# Mutating a minibinder against a DUF3783 domain-containing protein from Thermococci

Target sequence: MIFLIGFSEDEVNLIRETFNGVPVYEIPSYCRDWVLKEIVEKADSLKGSGNWHERKFFLMHDLSNDEVREALGKMKSLGFKGVIYATTTPTSLTMKLDELIEEWLEEDAYFRQLRRMKRGPYLDIGGGTG

Starting binder: QELKLFFENGSVEELEKFIKKVIKEAKDKKEARKVLFKIVAEAIKEGTPEEIEVFLEALRQLSENYEDEFYNFLLGLIEVLEEILEEQ

Folding the sequences together gives this model.
Amino acid sequence: MIFLIGFSEDEVNLIRETFNGVPVYEIPSYCRDWVLKEIVEKADSLKGSGNWHERKFFLMHDLSNDEVREALGKMKSLGFKGVIYATTTPTSLTMKLDELIEEWLEEDAYFRQLRRMKRGPYLDIGGGTG
Amino acid sequence: QELKLFFENGSVEELEKFIKKVIKEAKDKKEARKVLFKIVAEAIKEGTPEEIEVFLEALRQLSENYEDEFYNFLLGLIEVLEEILEEQ
């Protein structure tokens, strides 16, 4: 199962077409205080747009590690940038969506820090000298 | 031993074993994340593209051992390193 927050209607349609055979859901804003397990269990009854956050979240539930890696590759091939990817875990399934979003944003800030770091001499000069 | 591993023993298996040891020695997974973040930051500063590719593969193999929040953290690190290598 794939759950989306922060994607436009056209982006959601493109993702549904690309991930044929995998259920794709939008998480509406009324789920912000829901426990993630409840969102997963009631996925088919969710109503409304997921486009209520400035950041894009791509949440994967019940995918194998190979399926997760394939999904990330497909999203890259579609040209999506700045997407926060997450999988459900035994711990995250017990947490409220708003709490999870805060944790995901905090962790993403660390990854953004790494992307913005001053590169070493082997990378700054085009990296082909290795 | 961290820096020397990049320059002395650049195999995927040796790096994975080293990272597993660092994770095992951490008090909890929060501390393991902090240590691994620092190691990746040093790889960006000190590594050649080839050394970073070996490290990236070590992280990929390591990720197969996790299904929790640590797996999600490893995915994020993998994505950062893939992006850096693509810019080369």

All structures and binding effects here are computed, so experiments could show something different.

## Trial 1: E79M

Binder E79, in helix 5, only grazes target K76 and R115. The model says E79M strengthens the interface, so it is carried forward. M79 packs against target L72 and Y85, a hydrophobic patch that probably suits methionine better than a carboxylate. Elsewhere, binder R33 gains a salt bridge to target E103, while binder E82 loses one to target K76.

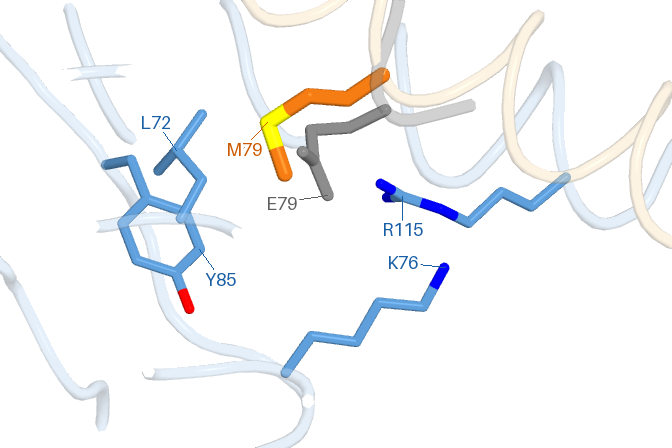
E79M near target L72, K76, Y85 and R115, with the old side chain gray, the new one orange and target residues blue. These views use one predicted model apiece and draw its polar contacts as dashes; the text counts only contacts that most of the models share.

## Trial 2: I44N, I52W and F73K

Binder I44 (helix 3) rests on target L114 and M117, binder I52 (helix 4) on target L123, and binder F73 (helix 5) on target E107, Y110 and F111. Predicted affinity falls sharply, and the set is dropped. No reliable pose emerges. Making two hydrophobic residues polar while enlarging a third plausibly spoils the fit, but their effects cannot be separated.

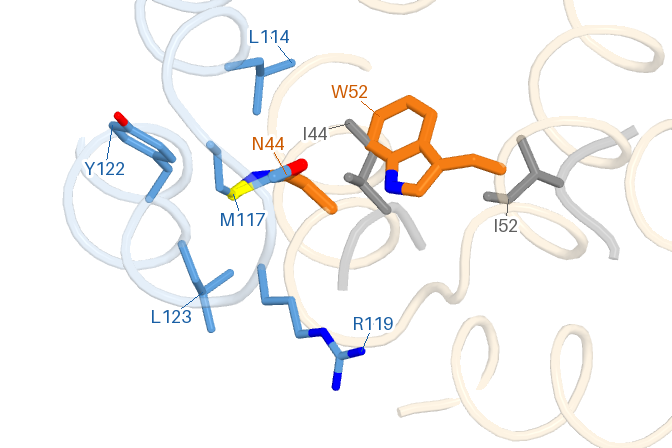
I44N and I52W with target L114, M117, R119, Y122 and L123.

## Trial 3: K30H

Binder K30, in helix 3, just brushes target E106. Modelled in complex, the K30H variant seems a weaker binder than the best design so far, so K30 stays. H30 finds no lasting partner, and binder R33 loses its bridge to target E103. Losing positive charge near an acidic stretch may be the cause.

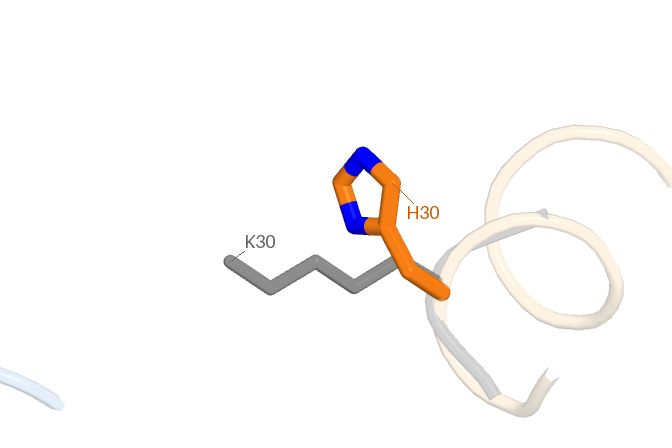
K30H, with the old binder laid onto the new pose and no target residue near enough to draw.

## Trial 4: F37L, D68P and I84R

Binder F37 (helix 3) lies against target Y110, Q113 and L114, binder D68 (loop) hydrogen-bonds to target T91, and binder I84 (helix 5) leans on target R119. These mutations are predicted to compromise affinity severely and are discarded.

The binder shifts. Its L37 meets target Y110 and F111, its P68 hardly reaches target T89, and its R84 hydrogen-bonds to the target backbone at L114 and M117. Proline cannot replace aspartate's hydrogen bonds, which may be part of the cost.

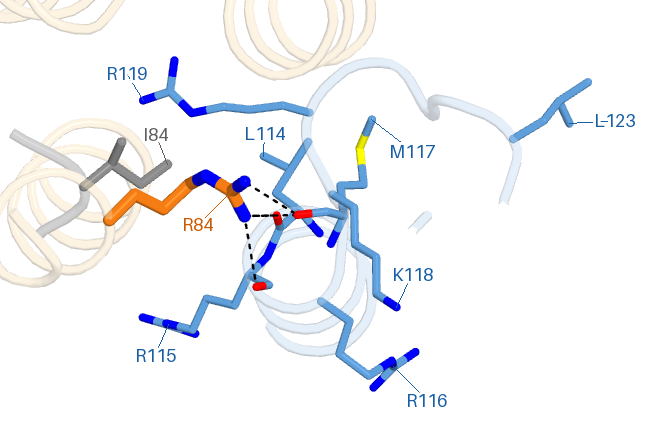
I84R with target L114 through R119 and L123.

## Trial 5: R60W

Binder R60, in helix 4, has no consistent target contact. According to the model, R60W leaves the interface about as strong, and it is not adopted. W60 lies across target N65, V68, R69 and L72, but binder V40 comes off target L114 and binder F73 off target E107. The gains and losses may cancel.

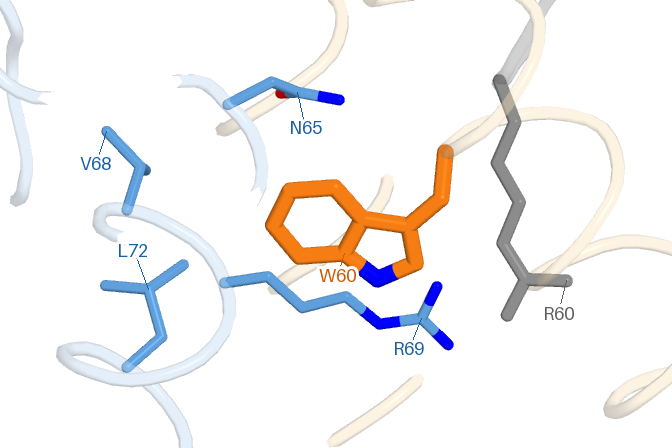
R60W with target N65, V68, R69 and L72.

## Trial 6: K45D

Binder K45, in helix 3, sits against target M117. Computed affinity weakens with K45D, so it is dropped. D45 loses that contact and only skims target G120 and P121. Aspartate is probably too short and polar to cover a methionine the way lysine's aliphatic stem does.

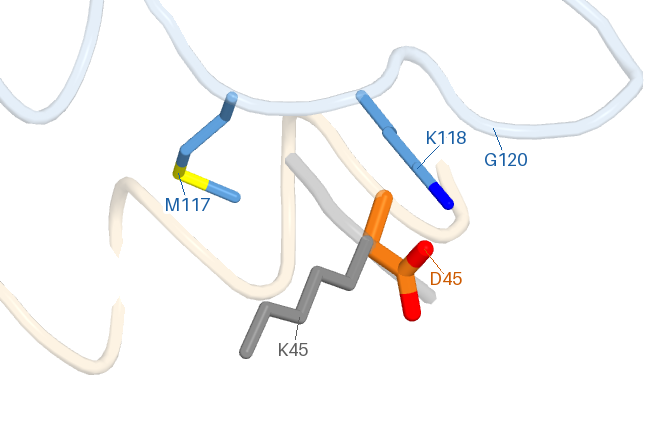
K45D with target M117, K118 and G120.

## Trial 7: R33K

Binder R33, in helix 3, forms salt bridges with target E103 and E107. The modelled R33K variant seems to bind about as well, and R33 stays. K33 makes the same bridges, suggesting that positive charge matters more here than which side chain carries it.

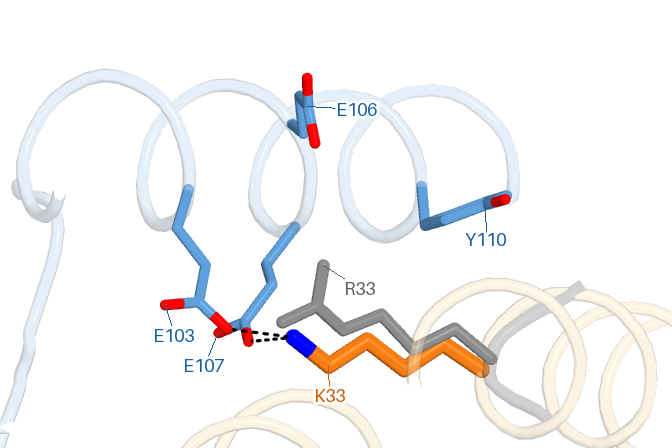
R33K with target E103, E106, E107 and Y110.

## Trial 8: G47L, F73Y and Q88R

Binder G47 (loop) grazes target Y122 and L123, binder F73 contacts target E107, Y110 and F111, and the binder's terminal Q88 rests on target L123. The mutations are expected to reduce affinity and are not kept.

Binder L47 adds no real packing, Y73 loses target Y110, and R88 scarcely reaches target L123. The salt bridges from binder R33 also disappear. Any of these losses could contribute.

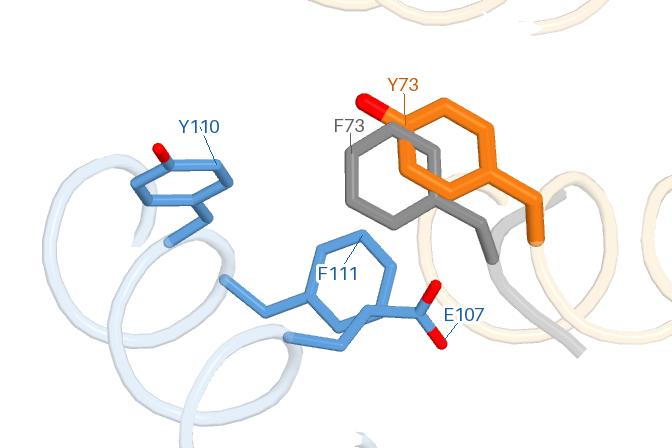
F73Y with target E107, Y110 and F111.

## Trial 9: T48S

Binder T48, in the loop before helix 4, packs against target Y122. The model says T48S weakens the interface, so threonine stays. S48 holds no stable contact. Serine keeps the hydroxyl but lacks the methyl group, which is probably what engages the aromatic ring.

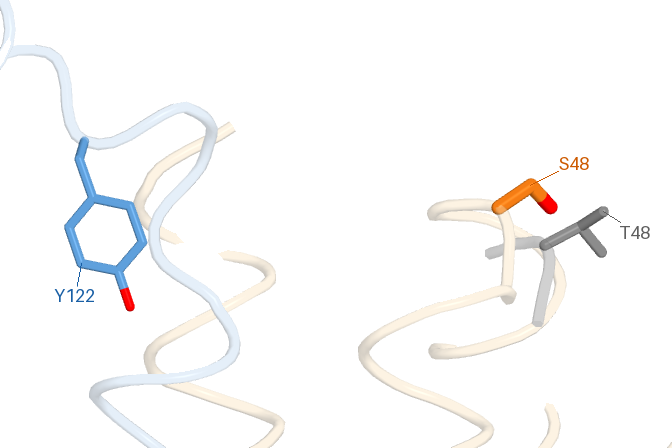
T48S with target Y122.

## Trial 10: K29F, Y71H and E83R

Binder K29 (helix 3) pairs with target E103, and binder E83 (helix 5) with target R115. Binder Y71, also in helix 5, hydrogen-bonds to target N65 and touches target T87. Predicted affinity is far lower, and the set is rejected. The variant cannot be placed with confidence. Removing one charge pair and making another repulsive is a plausible cause, though no mutation is tested alone.

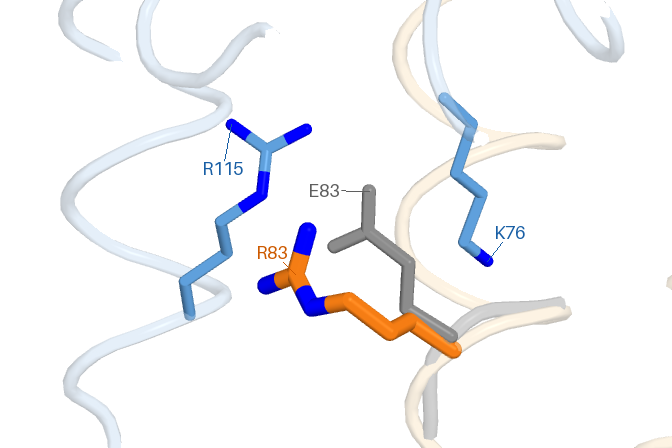
E83R with target K76 and R115, the variant laid onto the earlier design's pose.

## Trial 11: G47A, D68E and F73M

Binder G47 sits at the edge of target Y122 and L123, binder D68 bonds to the side chain and backbone of target T91, and binder F73 covers target E107, Y110 and F111. In the modelled complex this variant looks a much weaker binder, and it is discarded.

The pose moves, and the backbone of binder A47 bonds to target K118. Binder E68 touches target T89 and P90 without the old hydrogen bonds, while binder M73 retains only target F111. Aspartate's shorter reach and the aromatic ring may both matter.

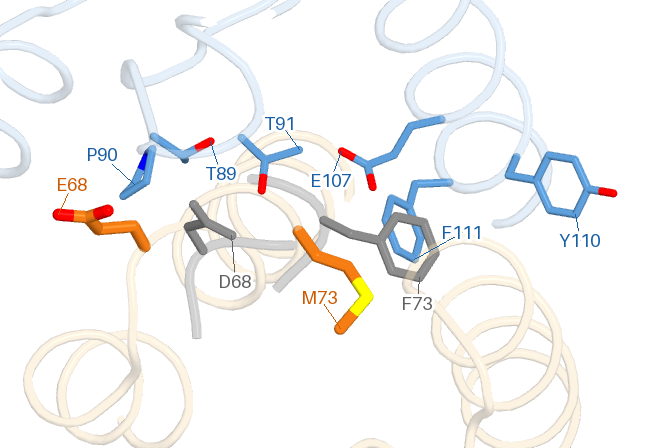
D68E and F73M with target T89, P90, T91, E107, Y110 and F111.

## Trial 12: E87I

Binder E87, at the end of helix 5, forms a salt bridge with target R119. The E87I mutation compromises predicted affinity, so E87 stays. I87 merely brushes target K76, and binder Q88 comes away from target L123. The likely cost is a charge pair lost with little packing in return.

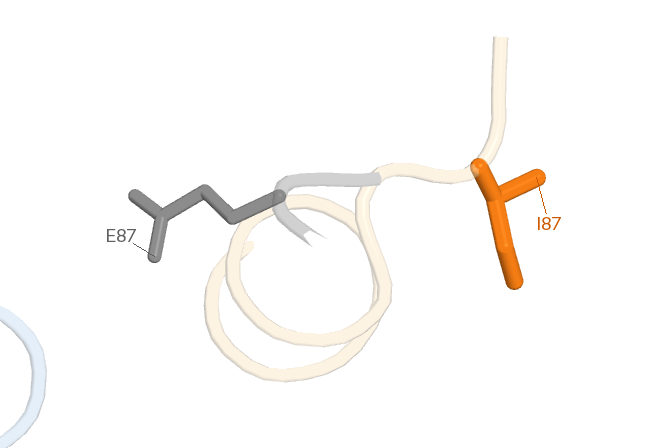
E87I, with the old binder laid onto the new pose and no target residue within drawing range.

## Trial 13: I84V

Binder I84 lies against target R119. The model finds a weaker interface with I84V, which is dropped. V84 has no persistent target contact. Being one carbon smaller, valine probably falls short of the arginine.

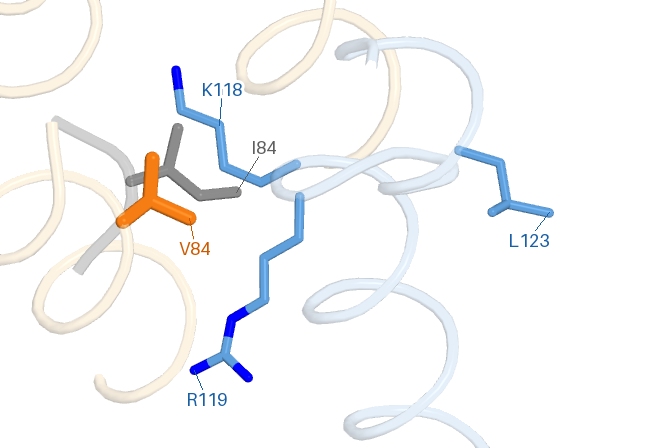
I84V with target K118, R119 and L123.

## Trial 14: K34E, K45Q and Y71H

Binder K34 (helix 3) lightly touches target Y110, binder K45 rests on target M117, and binder Y71 contacts target N65 and T87. Predicted affinity improves, and all three join E79M in the best design so far.

Binder E34 now packs against target Y110, binder Q45 keeps target M117, and binder H71 moves to target T89, although binder I44 loses target M117. Glutamine may preserve the reach that aspartate lacked, but no single mutation can take the credit. Y71H also appears in trial 10, so a poor combination need not rule out each member.

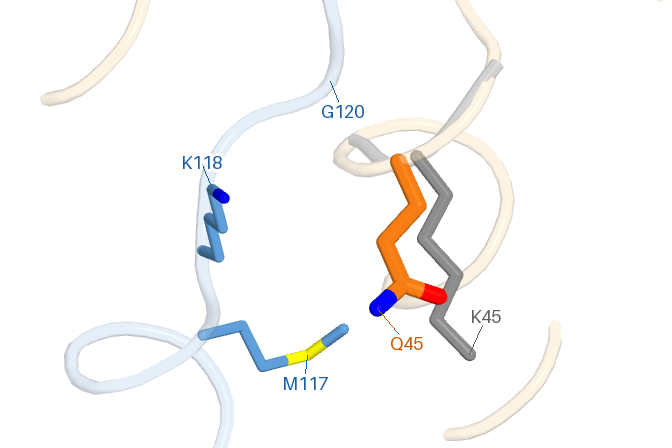
K45Q with target M117, K118 and G120.

## Trial 15: R33K

In the updated binder, R33 bridges to target E106 and E107. Modelled with the target, the R33K variant seems no different as a binder, so arginine remains. K33 pairs with target E103 and E107. This acidic cluster apparently offers partners for either positive side chain.

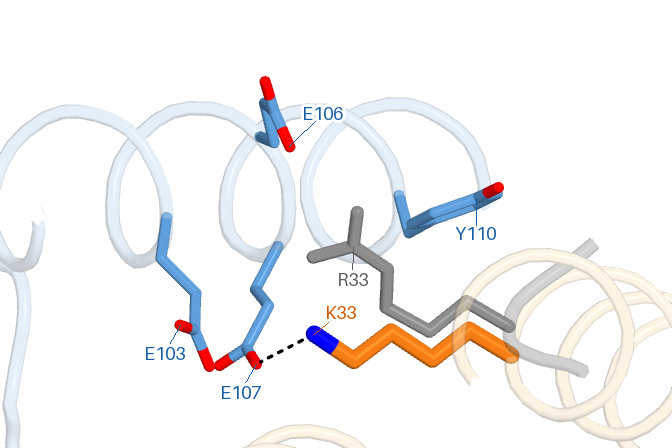
R33K in the updated binder, with target E103, E106, E107 and Y110.

## Trial 16: F37Y, I52L and F73V

Binder F37 contacts target Y110, Q113 and L114, binder I52 meets target L123, and binder F73 spans target E107, Y110 and F111. The mutations lower computed affinity and are left out.

Binder Y37 keeps its packing and adds a hydrogen bond to target Q113, and binder L52 still reaches target L123. Binder V73 holds only target E107. Losing the aromatic contacts is the likeliest explanation, though this trial does not isolate it.

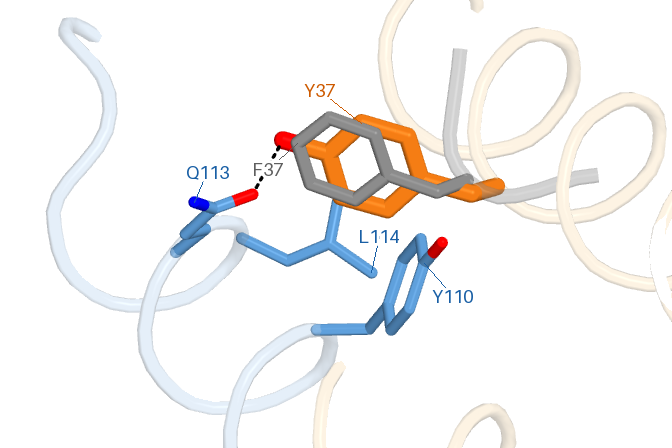
F37Y with target Y110, Q113 and L114.

## Trial 17: N72W

Binder N72, in helix 5, touches target A86 and hydrogen-bonds to the backbone and side chain of target T87. The model says N72W weakens the interface, so asparagine stays. W72 bonds to the backbone of target Y85 and packs against target Y85, A86, T87 and F111. However, the T87 hydrogen bonds vanish, and binder M79 loses target Y85. The added bulk apparently fails to repay those losses.

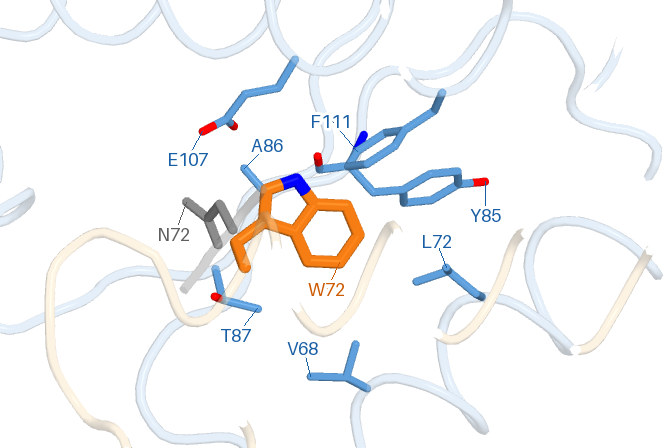
N72W with target V68, L72, Y85, A86, T87, E107 and F111.

## The resulting design and what the target favors

The best design overall carries K34E, K45Q, Y71H and E79M. It has a confidently modelled interface and is predicted to bind better than the start.

Final binder: QELKLFFENGSVEELEKFIKKVIKEAKDKKEAREVLFKIVAEAIQEGTPEEIEVFLEALRQLSENYEDEFHNFLLGLIMVLEEILEEQ

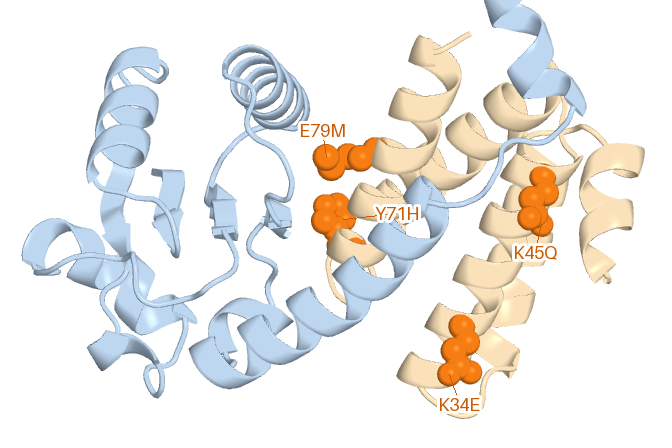
The whole final complex, with the target pale blue, the binder pale orange and the mutated side chains as orange spheres.

The predictions favor a hydrophobic center, with binder F37, F73, L77 and V80 covering target Y110, F111 and L114. Every variant replacing F73 fares worse, though always alongside other mutations. The clearest single gain is methionine at binder position 79, against target L72 and Y85.

Around that center, reach seems to matter. The model prefers binder T48 against target Y122, binder I84 against target R119, and lysine or glutamine at binder position 45 over target M117. Binder D68 and N72 supply short polar side chains that hydrogen-bond to the target's T87 to T91 segment.

The favored charges are complementary. Binder K29, K30 and either arginine or lysine at position 33 face target E103, E106 and E107, while binder E83, E86 and E87 pair with target R115, K76 and R119, respectively. The predictions argue against removing such charges, shortening side chains that only just reach their partners, and trading well-placed hydrogen bonds for bulk.